The target, the MIT domain of human ubiquitin carboxyl-terminal hydrolase 8: TKSYVHSALKIFKTAEECRLDRDEERAYVLYMKYVTVYNLIKKRPDFKQQQDYFHSILGPGNIKKAVEEAERLSESLKLRYEEA

The starting binder, an antibody Fv: VH: QVQLVESGGGVVRPGRSLRLSCAASGFTFRIYDMNWVRQAPGKGLEWVAYISSNGKRKYYRDSVKGRFTISRDDSKNTLYLQMNSLRTEDTAVYYCARSHLLFFPHLGPRNSLNVWGLGTTVTVSS VL: DIVMTQSPLSLSVTPGEPASISCRSSQSLLVSYGFDLLDWYLQKPGHSPQLLIYLDLPYVSGVPDRFSGSGSGTEYTLKISRVEAEDVGVYYCMQSLQFPLTFGQGTKLEIK

Predicted structure:
Amino acid sequence: TKSYVHSALKIFKTAEECRLDRDEERAYVLYMKYVTVYNLIKKRPDFKQQQDYFHSILGPGNIKKAVEEAERLSESLKLRYEEA
Amino acid sequence: QVQLVESGGGVVRPGRSLRLSCAASGFTFRIYDMNWVRQAPGKGLEWVAYISSNGKRKYYRDSVKGRFTISRDDSKNTLYLQMNSLRTEDTAVYYCARSHLLFFPHLGPRNSLNVWGLGTTVTVSS
Amino acid sequence: DIVMTQSPLSLSVTPGEPASISCRSSQSLLVSYGFDLLDWYLQKPGHSPQLLIYLDLPYVSGVPDRFSGSGSGTEYTLKISRVEAEDVGVYYCMQSLQFPLTFGQGTKLEIK
């Protein structure tokens, strides 16, 4: 369980690096991967027991940031794809 | 700022027609799926119709199928609902609503309604 | 059609206290990767509905952290950790698994 949480954090940090490098396609994929992994972690039986620990590692603001950035990137990428 | 503004509501007798319009601004209309949702006086929300961004897929609730037609004109950033053979049970505030543009792997686009219009009132009475 | 059933239909809450609203679907809304295709909307008095929670995830920007969704499969809960006066209105759940999209009956939240 702890390895899944640290893997999720690495995904989020890598998504942030890609966004800052303006690699929009990779950033989008990684933000969506983070959202997916977060949802799976949230549904594990031991999440409820260790919720404060999980939030200390994953940061409660990170899920909001990931969703927000994925939404912005979805629009940007769809516009670029249709113009190509 | 993202905005949806409906118009074309009014008071009509049963059997007549109305055409609702929804003007979109502040976002790229042509890439979003769009919906109509209605609310009868004192009642809950009821989804009415859907149109995909490219206009090729349309779905309707059963009670309006064959009477209502959803359409879009991307050059005018406008969504339409042509309502024919109106009945008293069609009386409601009609909202246009924008589907969320979030694409999940293996799930495809979603129909969460993240932007709503102000509503336009349709009253069908004798 | 998927039937969405909310309870309670009306709720009075003292400011600062928690509130819970339940939503039940007539079939599972659970899909791949553990996502539930269930949204929550709030309609404040005199206003259009607004999206609060989608896919059981917090909606960003302008939705306070005190709102959260939980549940899976056929049973879902919207929780407000500390109710404020601005939370007054009617709350609806909606499924987006299949057409027709369907809402619950609504839950009216009032302040005592």

The site is largely helical. A nonpolar patch including M32, V35, I63 and V67 is accompanied by lysines K42, K43, K64 and K78 and glutamates E71, E75 and E82. Target residues carry no prefix, while H: and L: mark the binder's heavy and light chains, each numbered sequentially. All structures and outcomes here are computed, with nothing measured in a lab. Each trial mutates the best design so far, called the template.

True or false: L:Y33V favors binding to the target.

Prediction: False; binding is about unchanged. In CDR-L1, the tyrosine rests against T36, whereas the shorter valine only grazes T36 and L40. The ring appears dispensable here, and the template stays.

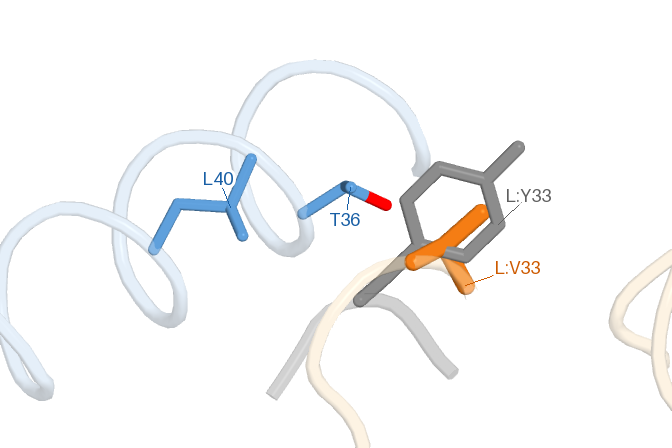
L:Y33V beside T36 and L40, with the old side chain gray, the new one orange and target residues blue. Only one of the repeated predictions is pictured each time, with dashes for its possible hydrogen bonds; a bond that most other predictions lack is treated as absent in the text.

Does H:L102N strengthen the binder's hold?

Prediction: No, binding stays roughly where it was. This CDR-H3 leucine lies against M32, A70 and E71, and the polar asparagine keeps only E71. A new salt bridge from H:R30 to E83 may offset the loss. Leucine is retained.

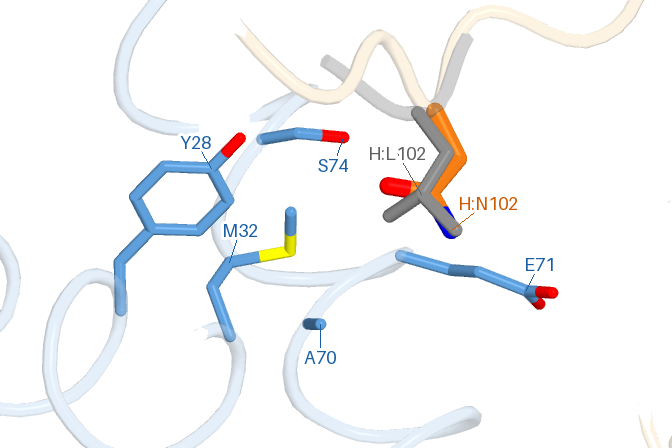
H:L102N with Y28, M32, A70, E71 and S74.

Is it true that H:L101P leaves binding unaffected?

Prediction: No, binding rises. Leucine in CDR-H3 leans on S74 and E75; proline instead meets E71, with backbone hydrogen bonds to S74 and K78. Its ring may hold the loop in a shape suited to those bonds. H:L101P enters the template.

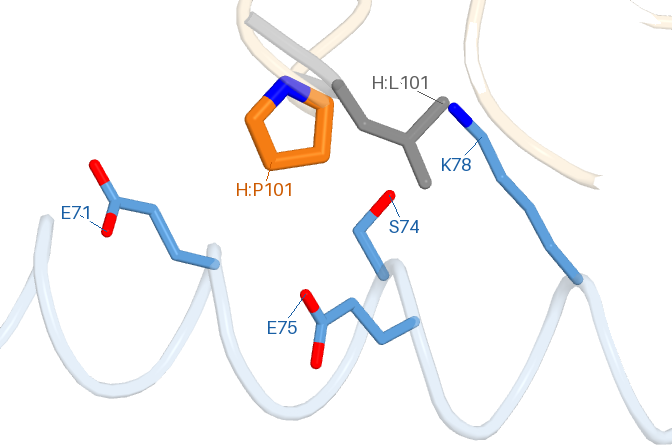
H:L101P with E71, S74, E75 and K78.

If L:Y33A is made, does binding suffer?

Prediction: Probably, so tyrosine stays. Alanine hardly reaches T36 and L40, and the backbone hydrogen bond this position makes to N39 in the template disappears, as does the L:D56 salt bridge to K42. Given the earlier tolerance of valine, a methyl group may simply be too small.

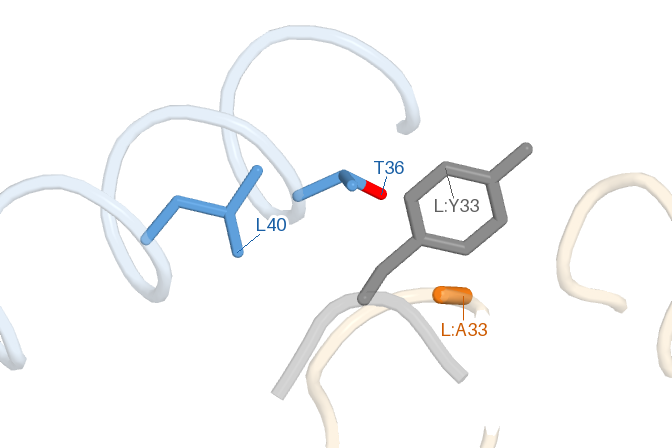
L:Y33A beside T36 and L40.

Would you say L:Y33F makes a better or a worse binder?

Prediction: Neither; it stays comparable. Phenylalanine preserves the T36 contact and the backbone bond to N39, suggesting that the tyrosine hydroxyl adds little. The template is unchanged.

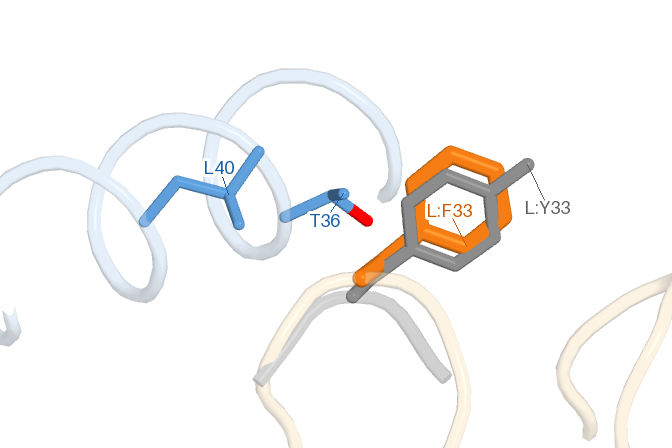
L:Y33F beside T36 and L40.

With H:P101 now next door, is H:L102N an improvement or a regression?

Prediction: A regression, so leucine stays. Here it nestles among Y28, M32, A70 and E71, while asparagine merely brushes Y28 and S74. The H:R30 salt bridge to E82 also goes. Since the same mutation is neutral in the starting design, the proline-containing loop may depend more on leucine's nonpolar bulk.

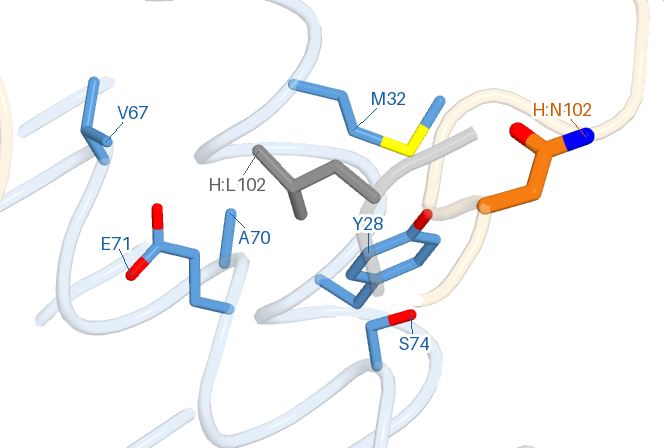
H:L102N with Y28, M32, V67, A70, E71 and S74.

True or false: H:K56N, H:P101L and L:Y33E together favor binding.

Prediction: False; binding is about the same, and none is kept. Position H:56 in CDR-H2 makes no lasting contact either way. The restored H:L101 lies along S74, E75 and K78 without proline's backbone bonds, and L:E33 only skims T36 and L40. Giving up proline carries no net cost in this combination, but the individual effects cannot be separated.

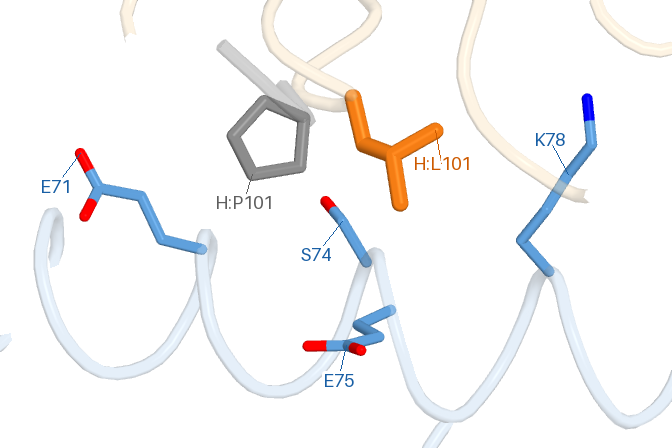
H:P101L with E71, S74, E75 and K78.

Does H:H100I tighten the grip on the target?

Prediction: No, binding gets weaker. This CDR-H3 histidine both touches E71 and hydrogen-bonds to it, whereas isoleucine can only touch. Neighboring H:P101 also loses its E71 contact and backbone bond to K78, so the cost may reflect how this particular loop settles. The template stands.

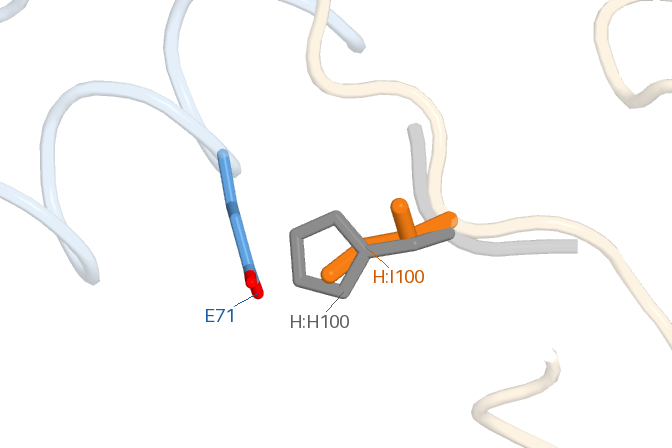
H:H100I beside E71.

Is it true that L:L55M makes no difference to binding?

Prediction: Yes, essentially none. The CDR-L2 leucine sits at the fringe of V35, K42 and V67, and methionine finds no consistent partner. There seems to be little to lose at this side chain, and the mutation is not kept.

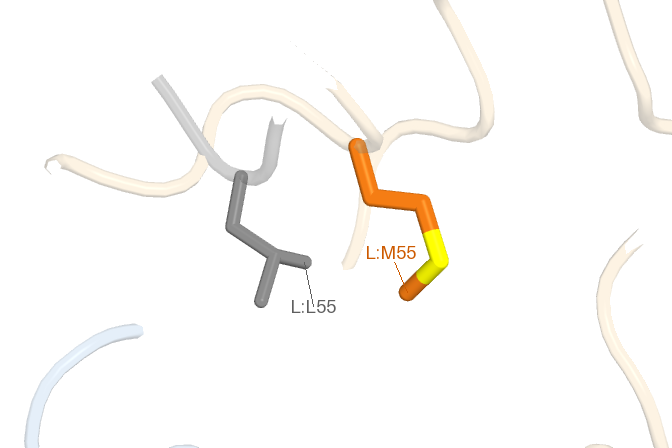
L:L55M, with the old binder laid onto the new pose and no target residue near enough to draw.

If H:F103E, L:F35D and L:D36Q are made together, does binding suffer?

Prediction: Yes, it suffers, and all are discarded. In CDR-H3, H:E103 keeps the backbone bond to Y28 but trades ring contact there for a salt bridge with K78. In CDR-L1, L:D35 hydrogen-bonds to T36 where phenylalanine covers V35, T36 and N39, and neutral L:Q36 gives up the K43 salt bridge. The new polar bonds apparently cannot repay these losses, though no single mutation can be blamed.

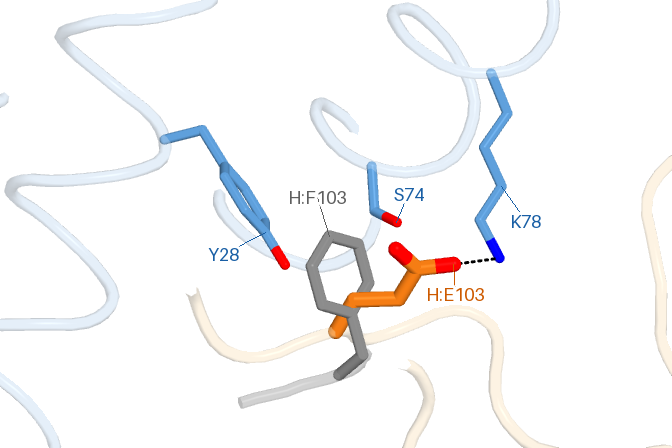
H:F103E with Y28, S74 and K78.

Would you judge that H:H100I, H:P101L and H:P109W together make a better or a worse binder?

Prediction: A better binder, and all three enter the template. H:I100 touches E71 without a hydrogen bond, while H:L101 rests on S74 and E75 and keeps a backbone bond to S74. Further along CDR-H3, tryptophan reaches K78 from a position where proline has no stable contact. A broad aromatic ring suits lysine's long side chain, although this trial alone cannot assign the credit.

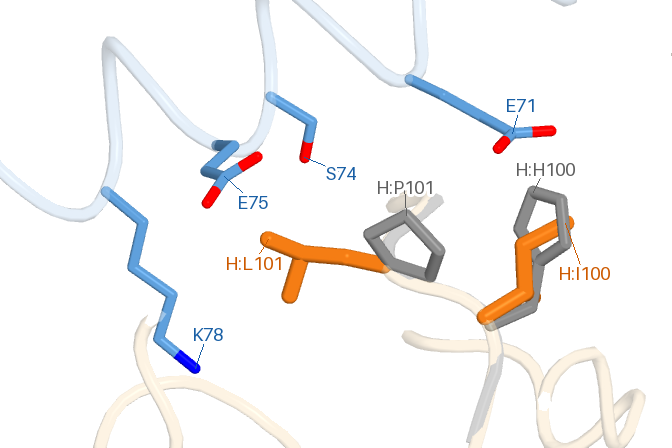
H:P101L and H:H100I with E71, S74, E75 and K78.

On this new template, is L:Y33F an improvement or a regression?

Prediction: Neither; it performs on par. Both rings sit against T36, and the phenylalanine variant adds a backbone bond to N39 without evident benefit. The hydroxyl again seems optional, and tyrosine remains.

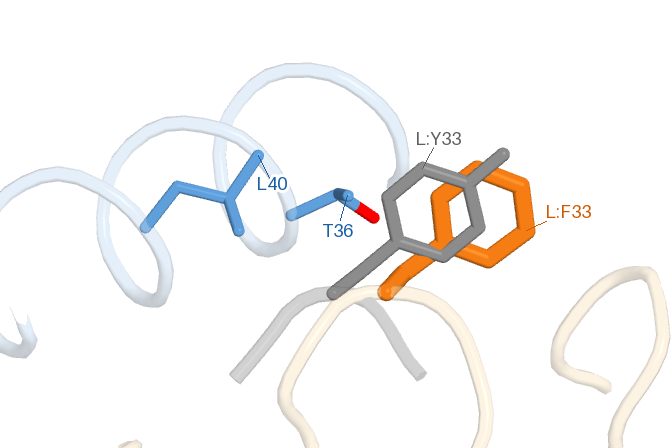
L:Y33F with T36 and L40.

True or false: H:W109Q favors binding relative to the template.

Prediction: False; it disfavors binding. Glutamine loses tryptophan's contact with K78 and finds no replacement, and new polar bonds from CDR-H1 to E75 and E83 do not make up for it. This isolates H:W109 as a contributor, plausibly because its ring covers the lysine, and it stays.

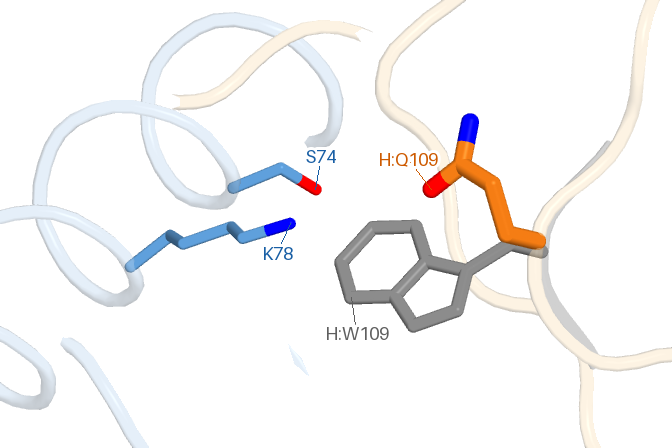
H:W109Q with S74 and K78.

Does L:L30W strengthen the binder's hold?

Prediction: No, binding gets slightly weaker, so leucine stays. It just reaches K43 from CDR-L1, and the bulkier tryptophan gains no lasting contact. Elsewhere, the H:W109 contact with K78 and the L:D65 salt bridge to K64 are lost, hinting at an indirect shift in the pose.

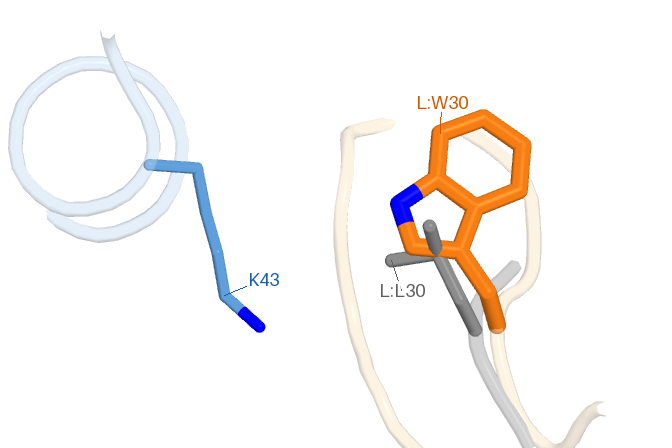
L:L30W beside K43.

Is it true that the reversal H:I100H leaves binding unaffected?

Prediction: No, binding drops, so isoleucine stays. Histidine regains its hydrogen bond to E71, but H:W109 comes off K78, H:I31 loses its backbone bond to that lysine, and H:L101 no longer presses on S74. Histidine is preferred alongside H:P101 and H:P109, and isoleucine alongside H:L101 and H:W109, so the fit of the whole loop seems to matter more than this bond.

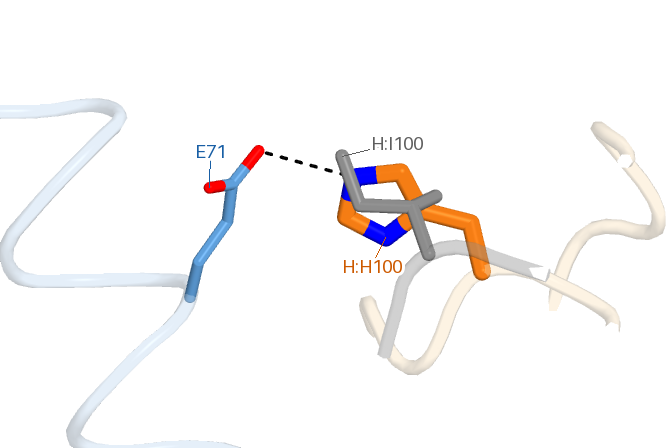
H:I100H beside E71.

If L:F35Y is made, does binding suffer?

Prediction: No, it holds steady. Tyrosine keeps the ring against V35, T36 and N39 and adds hydrogen bonding to T36. That may only repay the cost of taking the hydroxyl out of water. Phenylalanine is retained.

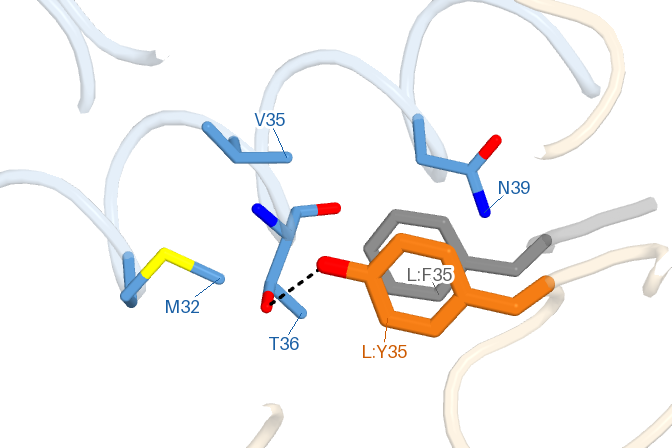
L:F35Y with M32, V35, T36 and N39.

Would you expect L:Y59M to make a better or a worse binder?

Prediction: A better binder. The CDR-L2 tyrosine lies against I63, K64 and V67; methionine keeps I63 and V67 and exchanges K64 for V35. Its flexible, nonpolar chain probably fits this hydrophobic patch better than a rigid ring does. L:Y59M enters the template.

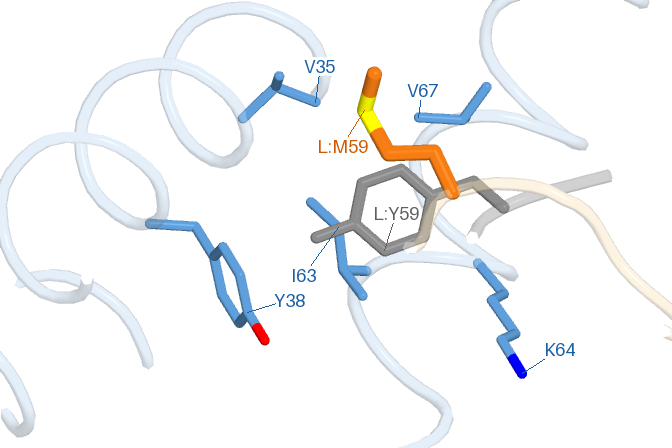
L:Y59M with V35, Y38, I63, K64 and V67.

The best design overall carries H:H100I, H:P109W and L:Y59M, with H:101 back at its original leucine. It is predicted to bind far better than the start, and its interface is modelled with confidence.

Its sequence: VH: QVQLVESGGGVVRPGRSLRLSCAASGFTFRIYDMNWVRQAPGKGLEWVAYISSNGKRKYYRDSVKGRFTISRDDSKNTLYLQMNSLRTEDTAVYYCARSILLFFPHLGWRNSLNVWGLGTTVTVSS VL: DIVMTQSPLSLSVTPGEPASISCRSSQSLLVSYGFDLLDWYLQKPGHSPQLLIYLDLPMVSGVPDRFSGSGSGTEYTLKISRVEAEDVGVYYCMQSLQFPLTFGQGTKLEIK

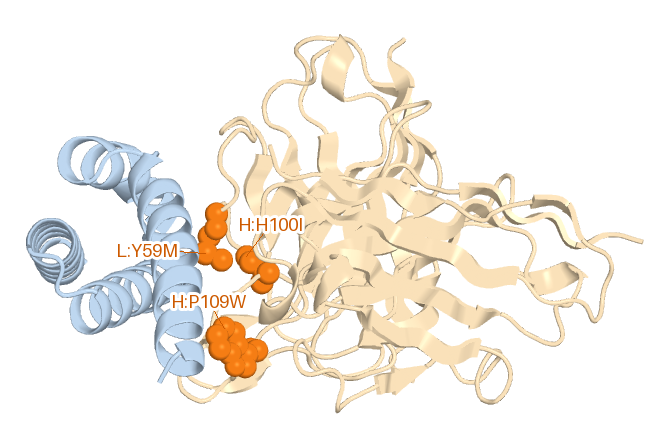
The final complex, with the target pale blue, the binder pale orange and side chains that differ from the start as orange spheres.

Against this target, the predictions favor a largely nonpolar CDR-H3: H:I100, H:L101 and H:L102 along A70, E71, S74 and E75, H:F104 on M32, and a large aromatic at H:109 over K78. The backbone of H:F103 bonds to Y28, while H:I31 covers E75, K78 and L79. Choices at H:100 to H:102 are best judged together with the rest of the loop.

On the light chain, they favor a flexible hydrophobic residue at L:59 against V35, I63 and V67, and accept either phenylalanine or tyrosine at L:35. The modelled interface also retains salt bridges from L:D36, L:D56 and L:D65 to K43, K42 and K64 respectively, and from H:R30 to E82, although none of these residues is mutated alone. L:33 is permissive, with alanine the probable exception.

The predictions argue against glutamine at H:109, against replacing the H:103 and L:35 rings with acids while neutralizing L:36, and mildly against tryptophan at L:30. They also caution against gaining a hydrogen bond at the expense of the contacts around K78.